Scientist: The target is a fungal protein, Hypervirulence associated protein TUDOR domain-containing protein, or possibly one domain of it: MPASDSKIEDKHGEPINVGDTVAMKSHGGRQYGEVVDLLTTKEQTDEVGAKNPPKVLYDTQTGHRVWHNPGALVHGTDPTK

The starting binder is a nanobody, numbered sequentially along its chain: EVQLVESGGGLVQAGDSLRLSCTASGRTDLINTAAWFRQAPGKEREFVSVIRLRDGSTDYADSVRGRFSISADSAKNTVYLQMNSLKPEDTAVYYCAVSLLSLSPRRLRESDLKHWGQGTQVTVSS

Backbone model:
Amino acid sequence: MPASDSKIEDKHGEPINVGDTVAMKSHGGRQYGEVVDLLTTKEQTDEVGAKNPPKVLYDTQTGHRVWHNPGALVHGTDPTK
Amino acid sequence: EVQLVESGGGLVQAGDSLRLSCTASGRTDLINTAAWFRQAPGKEREFVSVIRLRDGSTDYADSVRGRFSISADSAKNTVYLQMNSLKPEDTAVYYCAVSLLSLSPRRLRESDLKHWGQGTQVTVSS
């Protein structure tokens, strides 16, 4: 198993786990969805074209698979919280 | 650098069983998800089965559920597809693919798989 790190936390310091709903303010709206993986190694971030692990990989409400830094996310569907 | 080699394909009769193997080499320590896809002549490649290696959880296409079983032997860096009660509709080239992501089986998309074998032919005659 790739190294997993217990310090993957959202903007408010809450741990992020696979299956959580997370949100981020996107250009012109909100982007939220379910976490599908936590990318903790260079090899995993390379797999999706990201850099500088960790990244949170999630599926958005519109069906897109995206990644962002954990600290840019909040739990729930409302990124203003 | 992950390389995958499938084996075990062949010509069989309807109702027969066959076991495919997918042996990985290179940085096999990085593999977290393994899957089988298949492509029949003139058709798009379709999902068959997936296993998440961390917890052994699996998923299957509806067309094979109950007949096919995916498993892994980490000591041998090998993933298996046991195919029982084969039908002519199962005729296809079977591909093994892996991802370094540790995806829930239900969330797997073909585009998540960056490392593919060359395929092994399975032909089921009636």

What is the site like?

Colleague: It is largely acidic, with hydrophobic patches. Target helices supply E43, Q44, E47 and V48, strands supply E34, V36, D37, L39, L57, D59, G63, H64 and R65, and a loop adds V18. The nanobody engages mostly through CDR3, which holds its residues discussed here from S99 to H115. All structures and binding outcomes are computed, not measured.

Scientist: The first round is L101F. The nanobody's L101 rests against target E47 and V48. What does a ring do there?

Colleague: Predicted binding is about the same, so the starting design stays the current lead. The ring also reaches L39, Q44 and L57, but binder S99 and L100 lose hydrogen bonds to E47. The gains and losses may cancel.

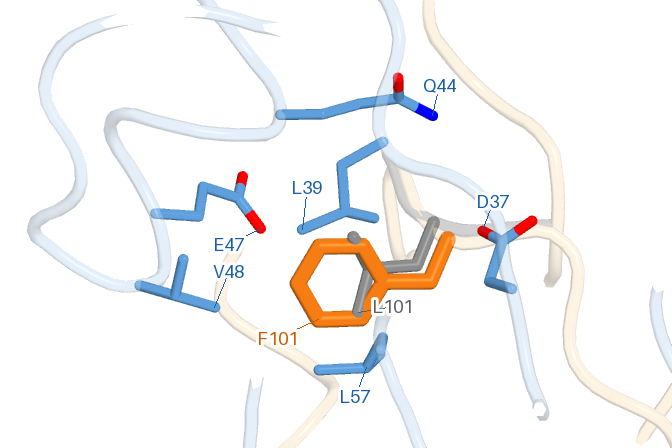
L101F near target L39, Q44, E47, V48 and L57, with the old side chain gray, the new one orange and target residues blue. Dashes in these pictures mark polar contacts in a single prediction; only those that persist from model to model count as bonds in the text.

Scientist: What about N32Y/L101R? N32, in CDR1, only grazes Q44, and L101 meets E47 and V48.

Colleague: It is predicted to bind far worse, and no reliable binding arrangement emerges. Arginine may be unwelcome beside hydrophobic V48, but the tyrosine could equally be responsible.

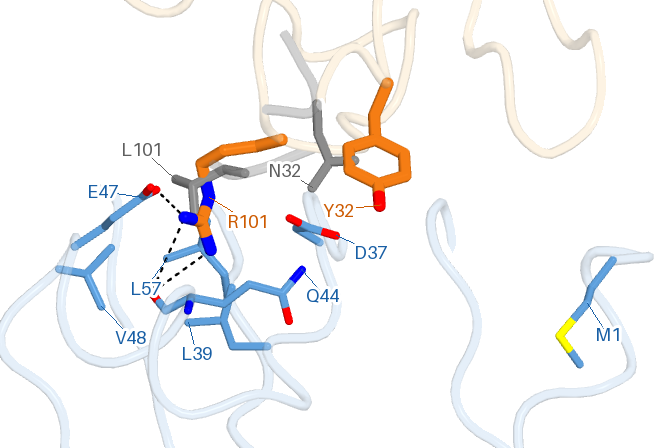
N32Y/L101R with target L39, Q44, E47 and V48.

Scientist: Next is L100F/L103F. L100 lies against E43 and E47, its backbone hydrogen-bonding to Q44 and E47. L103 brushes V36, D37, L57 and R65.

Colleague: The modelled interface improves, and this becomes the current lead. F100 keeps the leucine's contacts, F103 settles against V36 and R65, and binder R27 gains a salt bridge to E43. Larger rings may cover the surface better, though this round cannot credit either alone.

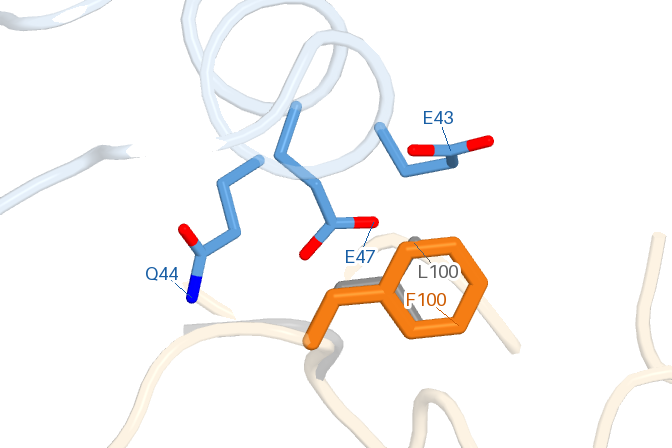
L100F beside target E43, Q44 and E47.

Scientist: And R54M/R109Y? R54, in CDR2, has no lasting target contact. R109 forms a salt bridge with D59, hydrogen-bonds to the G63 backbone and lies against R65 despite their like charges.

Colleague: Predicted affinity is much lower. M54 makes no steady contact either, and Y109 keeps only the R65 contact. Losing the bonds to D59 and G63 is the likelier cause.

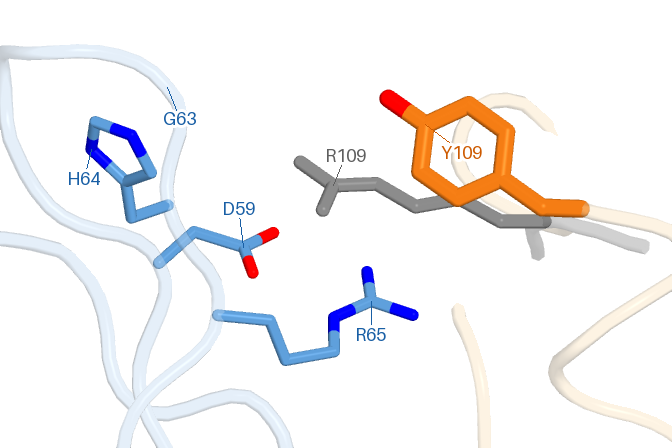
R109Y with target D59, G63 and R65.

Scientist: L30A shortens a CDR1 leucine that leans on E43. What follows?

Colleague: The predicted effect is negative. Alanine no longer holds that contact, although binder R27 moves against E43. Leucine probably helps by covering the nonpolar part of the glutamate side chain.

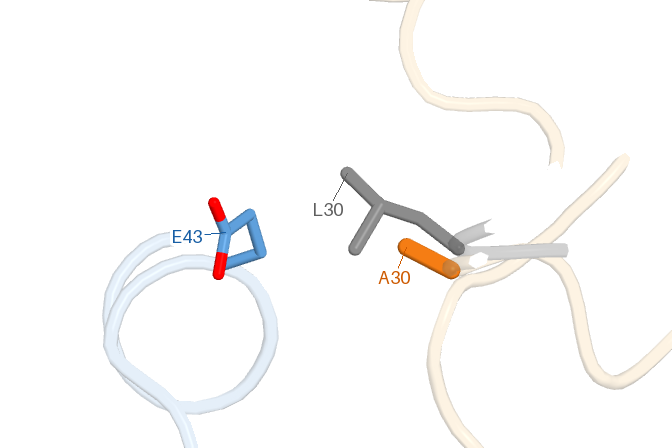
L30A beside target E43.

Scientist: How about R109W/K114H? R109 bonds to D59 and G63, and K114 lies along E47.

Colleague: That is a much poorer predicted binder. W109 retains only the R65 contact, and H114 scarcely reaches E47. Both edits remove positive charge beside target acids, so either could contribute.

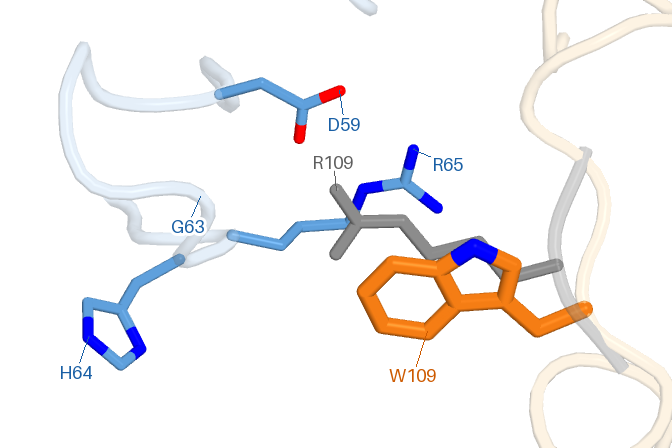
R109W with target D59, G63 and R65.

Scientist: Then comes L30A/R107G. L30 touches E43, while R107 forms salt bridges with E34 and D59 and a backbone hydrogen bond to R65.

Colleague: The modelled interface deteriorates sharply. A30 does touch E43 here, but G107 has no lasting contact. L30A alone costs less, suggesting that glycine adds harm, perhaps by loosening the loop as well as removing a side chain.

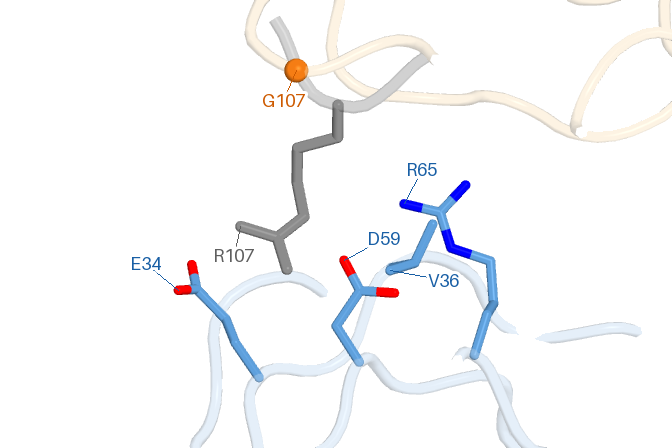
R107G with target E34, V36, D59 and R65.

Scientist: What of L30W/F100I/H115Y? L30 touches E43, F100 spans E43 and E47, and H115 hydrogen-bonds to E47.

Colleague: Predicted binding is far worse, with no dependable placement on the target. All three edits alter residues facing the same helix, but their effects cannot be separated.

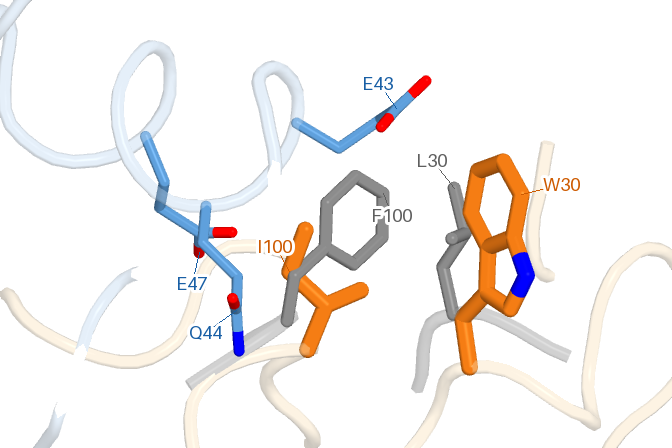
L30W/F100I with target E43, Q44 and E47.

Scientist: F103L restores the leucine where the ring meets V36 and R65. What happens?

Colleague: Predicted affinity is essentially unchanged, and the current lead keeps F103. Leucine still touches V36, and binder L101 trades L39 for V48. Since this variant differs from the start only by L100F, that edit probably accounts for the earlier gain.

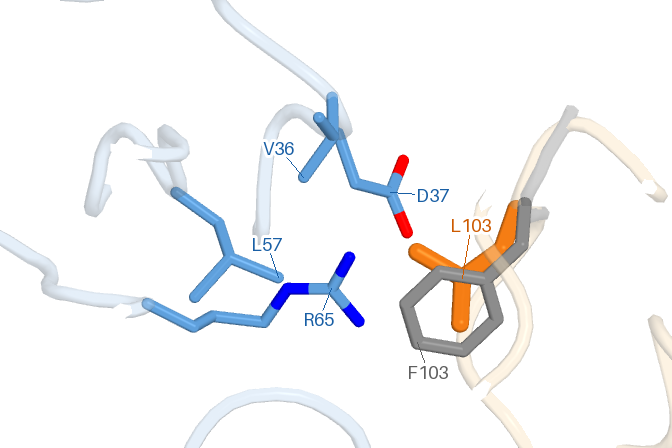
F103L with target V36, D37, L57 and R65.

Scientist: And L30F, enlarging the leucine against E43?

Colleague: It is predicted to bind worse. The ring still meets E43, and binder R107 loses close contact with E34, which hardly explains the result. With both alanine and phenylalanine behind it, leucine may simply fit best.

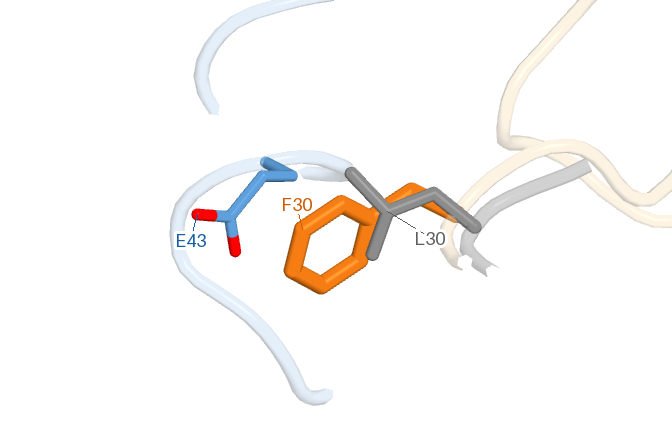
L30F beside target E43.

Scientist: Now S102N/S104L/R107N. The S102 backbone hydrogen-bonds to D37, S104 has no steady partner, and R107 pairs with E34 and D59 while its backbone bonds to R65.

Colleague: This is a better predicted binder and becomes the current lead. Both backbone bonds survive, L104 reaches V18, and N107 sits against V36. Binder R106 takes over the salt bridge to E34. The new hydrophobic contact and that handover plausibly help, but no edit is isolated.

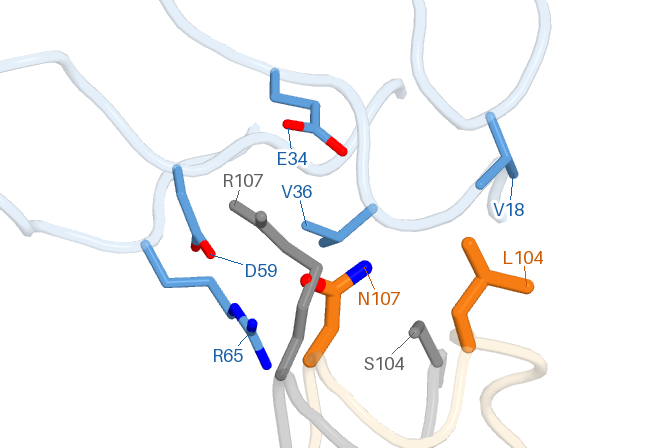
S104L/R107N with target V18, E34, V36, D59 and R65.

Scientist: What does F100N/K114H do? F100 covers E43 and E47 and bonds through its backbone to Q44 and E47. K114 also touches E47.

Colleague: The predicted effect is strongly negative. N100 and H114 form hydrogen bonds to the backbones of E43 and E47 respectively, but the bonds to E47 from the position 100 backbone and binder H115 disappear. The new polar contacts apparently cannot replace what the ring and lysine provide.

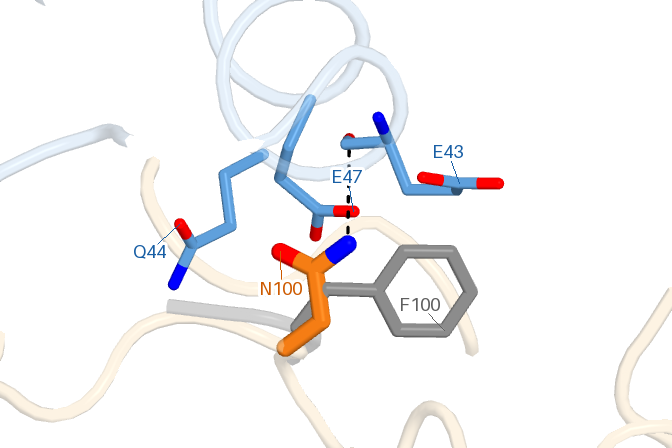
F100N with target E43, Q44 and E47.

Scientist: S99N/H115K changes two residues that each hydrogen-bond to E47. How does it fare?

Colleague: Predicted affinity is lower. K115 gains a salt bridge to E47, but N99 only brushes it, while binder L101 leaves E47 and L104 leaves V18. The loop may shift enough to outweigh the favorable charge pair.

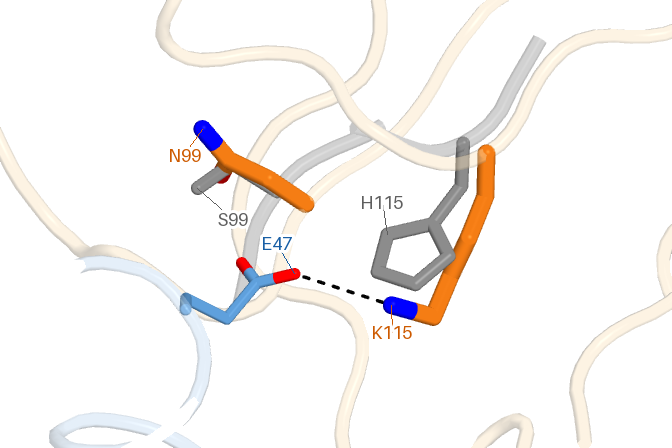
S99N/H115K around target E47.

Scientist: And S99R/N107L? S99 bonds to E47, and N107 touches V36 with its backbone bonded to R65.

Colleague: It is a far poorer predicted binder, and its position on the target is uncertain. Arginine might be too large for the serine's place, but there are no trustworthy contacts to test that against.

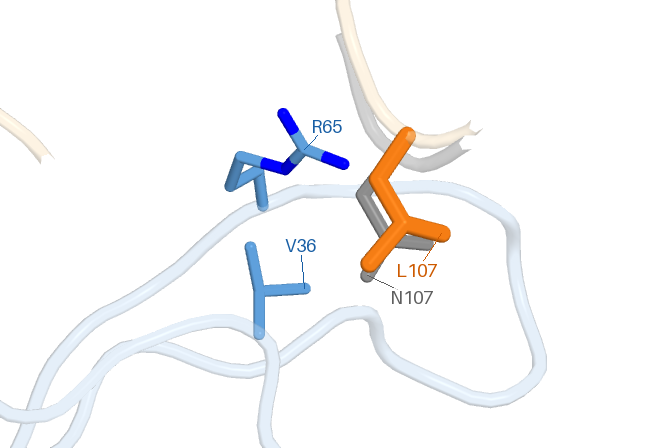
N107L with target V36 and R65.

Scientist: F103L comes up again. In the current lead, the ring only skims V36 and D37.

Colleague: This time the predicted effect is positive, and the edit is carried forward. L103 makes firm contact with V36, and binder L101 moves from Q44 and E47 onto V48. The altered neighbors at 102, 104 and 107 probably favor leucine, so the same edit has a different value in this loop.

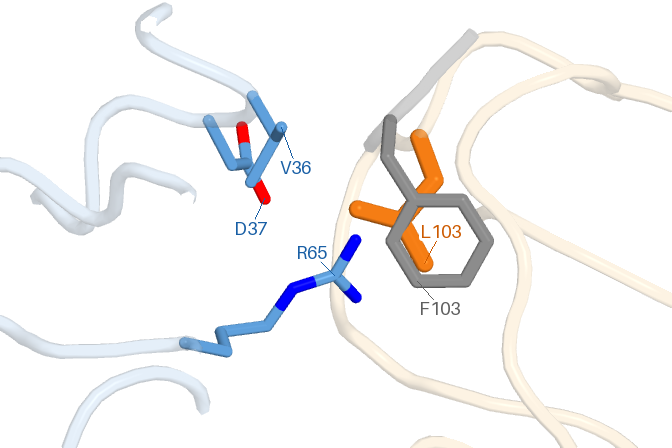
F103L with target V36, D37 and R65.

Scientist: F100Y adds a hydroxyl to the ring lying over E43 and E47. Does that matter?

Colleague: The modelled interface holds about level, and F100 stays. Tyrosine keeps the same contacts, including the backbone bonds to Q44 and E47. The ring seems to be what counts, as the hydroxyl finds no new partner.

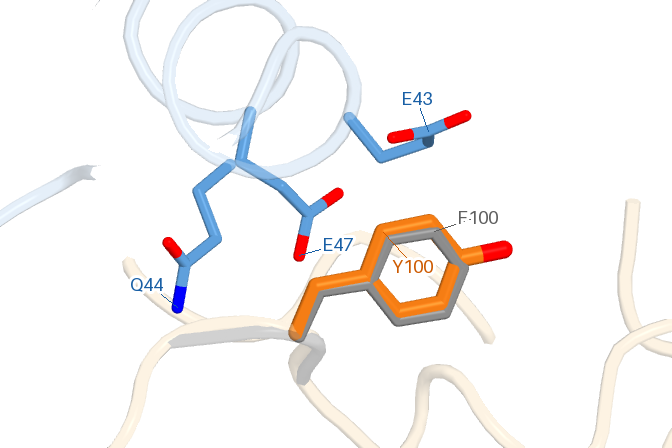
F100Y with target E43, Q44 and E47.

Scientist: What about N102S/N107R, restoring two starting residues? N102 and N107 bond through their backbones to D37 and R65, and N107 touches V36.

Colleague: That is predicted to bind much worse. The backbone bonds remain and R107 regains salt bridges to E34 and D59, so the contacts do not explain the drop. L104 is still present, which implies that at least one asparagine matters in this loop.

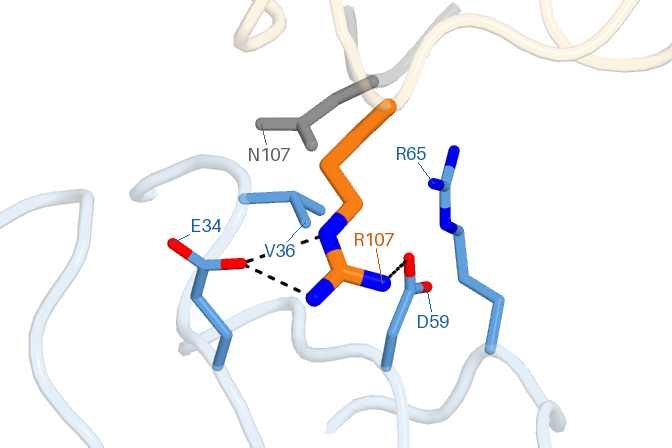
N107R with target E34, V36, D59 and R65.

Scientist: Next is N107L/R109Y/K114H. N107 meets V36 and R65, R109 bonds to D59 and G63, and K114 lies along E47.

Colleague: Predicted affinity falls a long way. L107 preserves the asparagine's contacts, and Y109 and H114 hydrogen-bond to D59 and E47. However, the D59 salt bridge and G63 bond are gone. Neutral hydrogen bonds are probably poor substitutes for positive charge here.

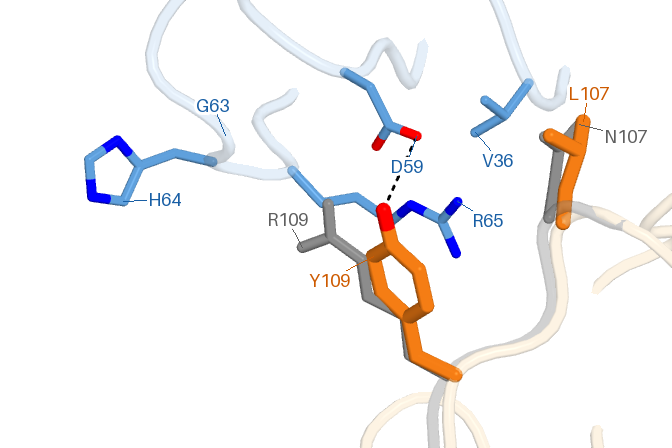
N107L/R109Y with target V36, D59, G63 and R65.

Scientist: And N107W/D112V? N107 touches V36 and bonds to the target's R65, which also forms a salt bridge with binder D112.

Colleague: The modelled interface deteriorates greatly. W107 spreads over E34, V36 and D59, but V112 cannot pair with R65. Binder L101, L103 and R109 also lose their contacts with V48, V36 and G63 respectively. Both the missing charge and crowding by tryptophan could contribute.

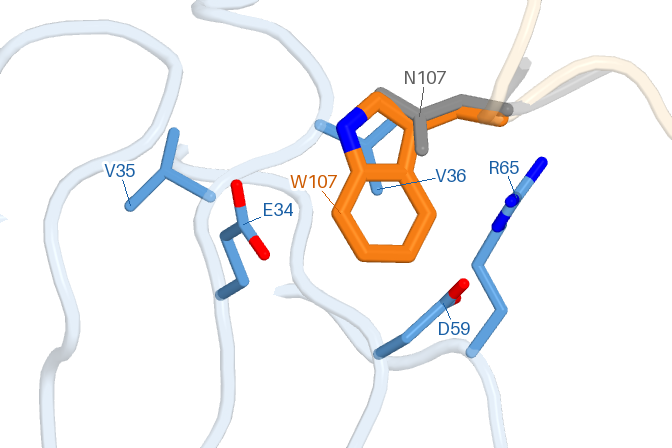
N107W with target E34, V36, D59 and R65.

Scientist: Which design comes out best overall?

Colleague: The one carrying L100F/S102N/S104L/R107N, with position 103 back at leucine. It is predicted to bind far better than the start, and its modelled interface is confident.

Its sequence is: EVQLVESGGGLVQAGDSLRLSCTASGRTDLINTAAWFRQAPGKEREFVSVIRLRDGSTDYADSVRGRFSISADSAKNTVYLQMNSLKPEDTAVYYCAVSFLNLLPRNLRESDLKHWGQGTQVTVSS

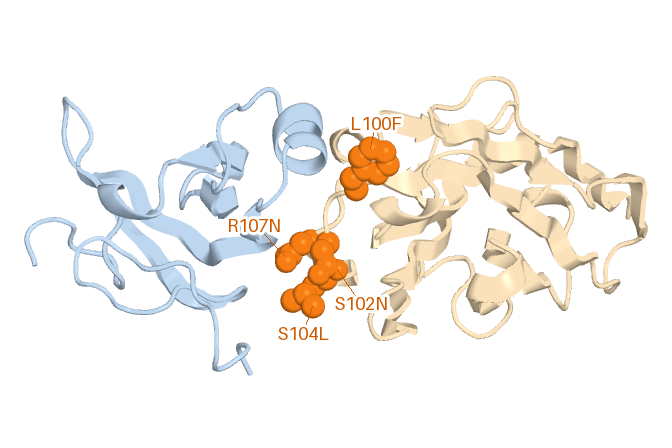
The final complex, with the target pale blue, the binder pale orange and side chains that differ from the start as orange spheres.

Scientist: So what does this target want from a binder?

Colleague: Along the target's E43 to V48 helix, the predictions favor phenylalanine or tyrosine at binder position 100 and leucine at 30, with S99, K114 and H115 gathered around E47. Leucines at 101, 103 and 104 meet target V48, V36 and V18. On the strands, they favor asparagines at 102 and 107, judged as a pair, whose backbones bond to D37 and R65. Charge is matched by binder R106 to E34, R109 to D59 and D112 to R65.

They disfavor alanine or phenylalanine at 30, and glycine or large hydrophobic residues at 107. Replacing S99, R109, D112 or K114 also looks risky, although that evidence, like the evidence at 107, comes from combined edits. Extra rings or salt bridges are not enough in themselves, and the favored designs add hydrophobic contact while keeping the loop's backbone hydrogen bonds.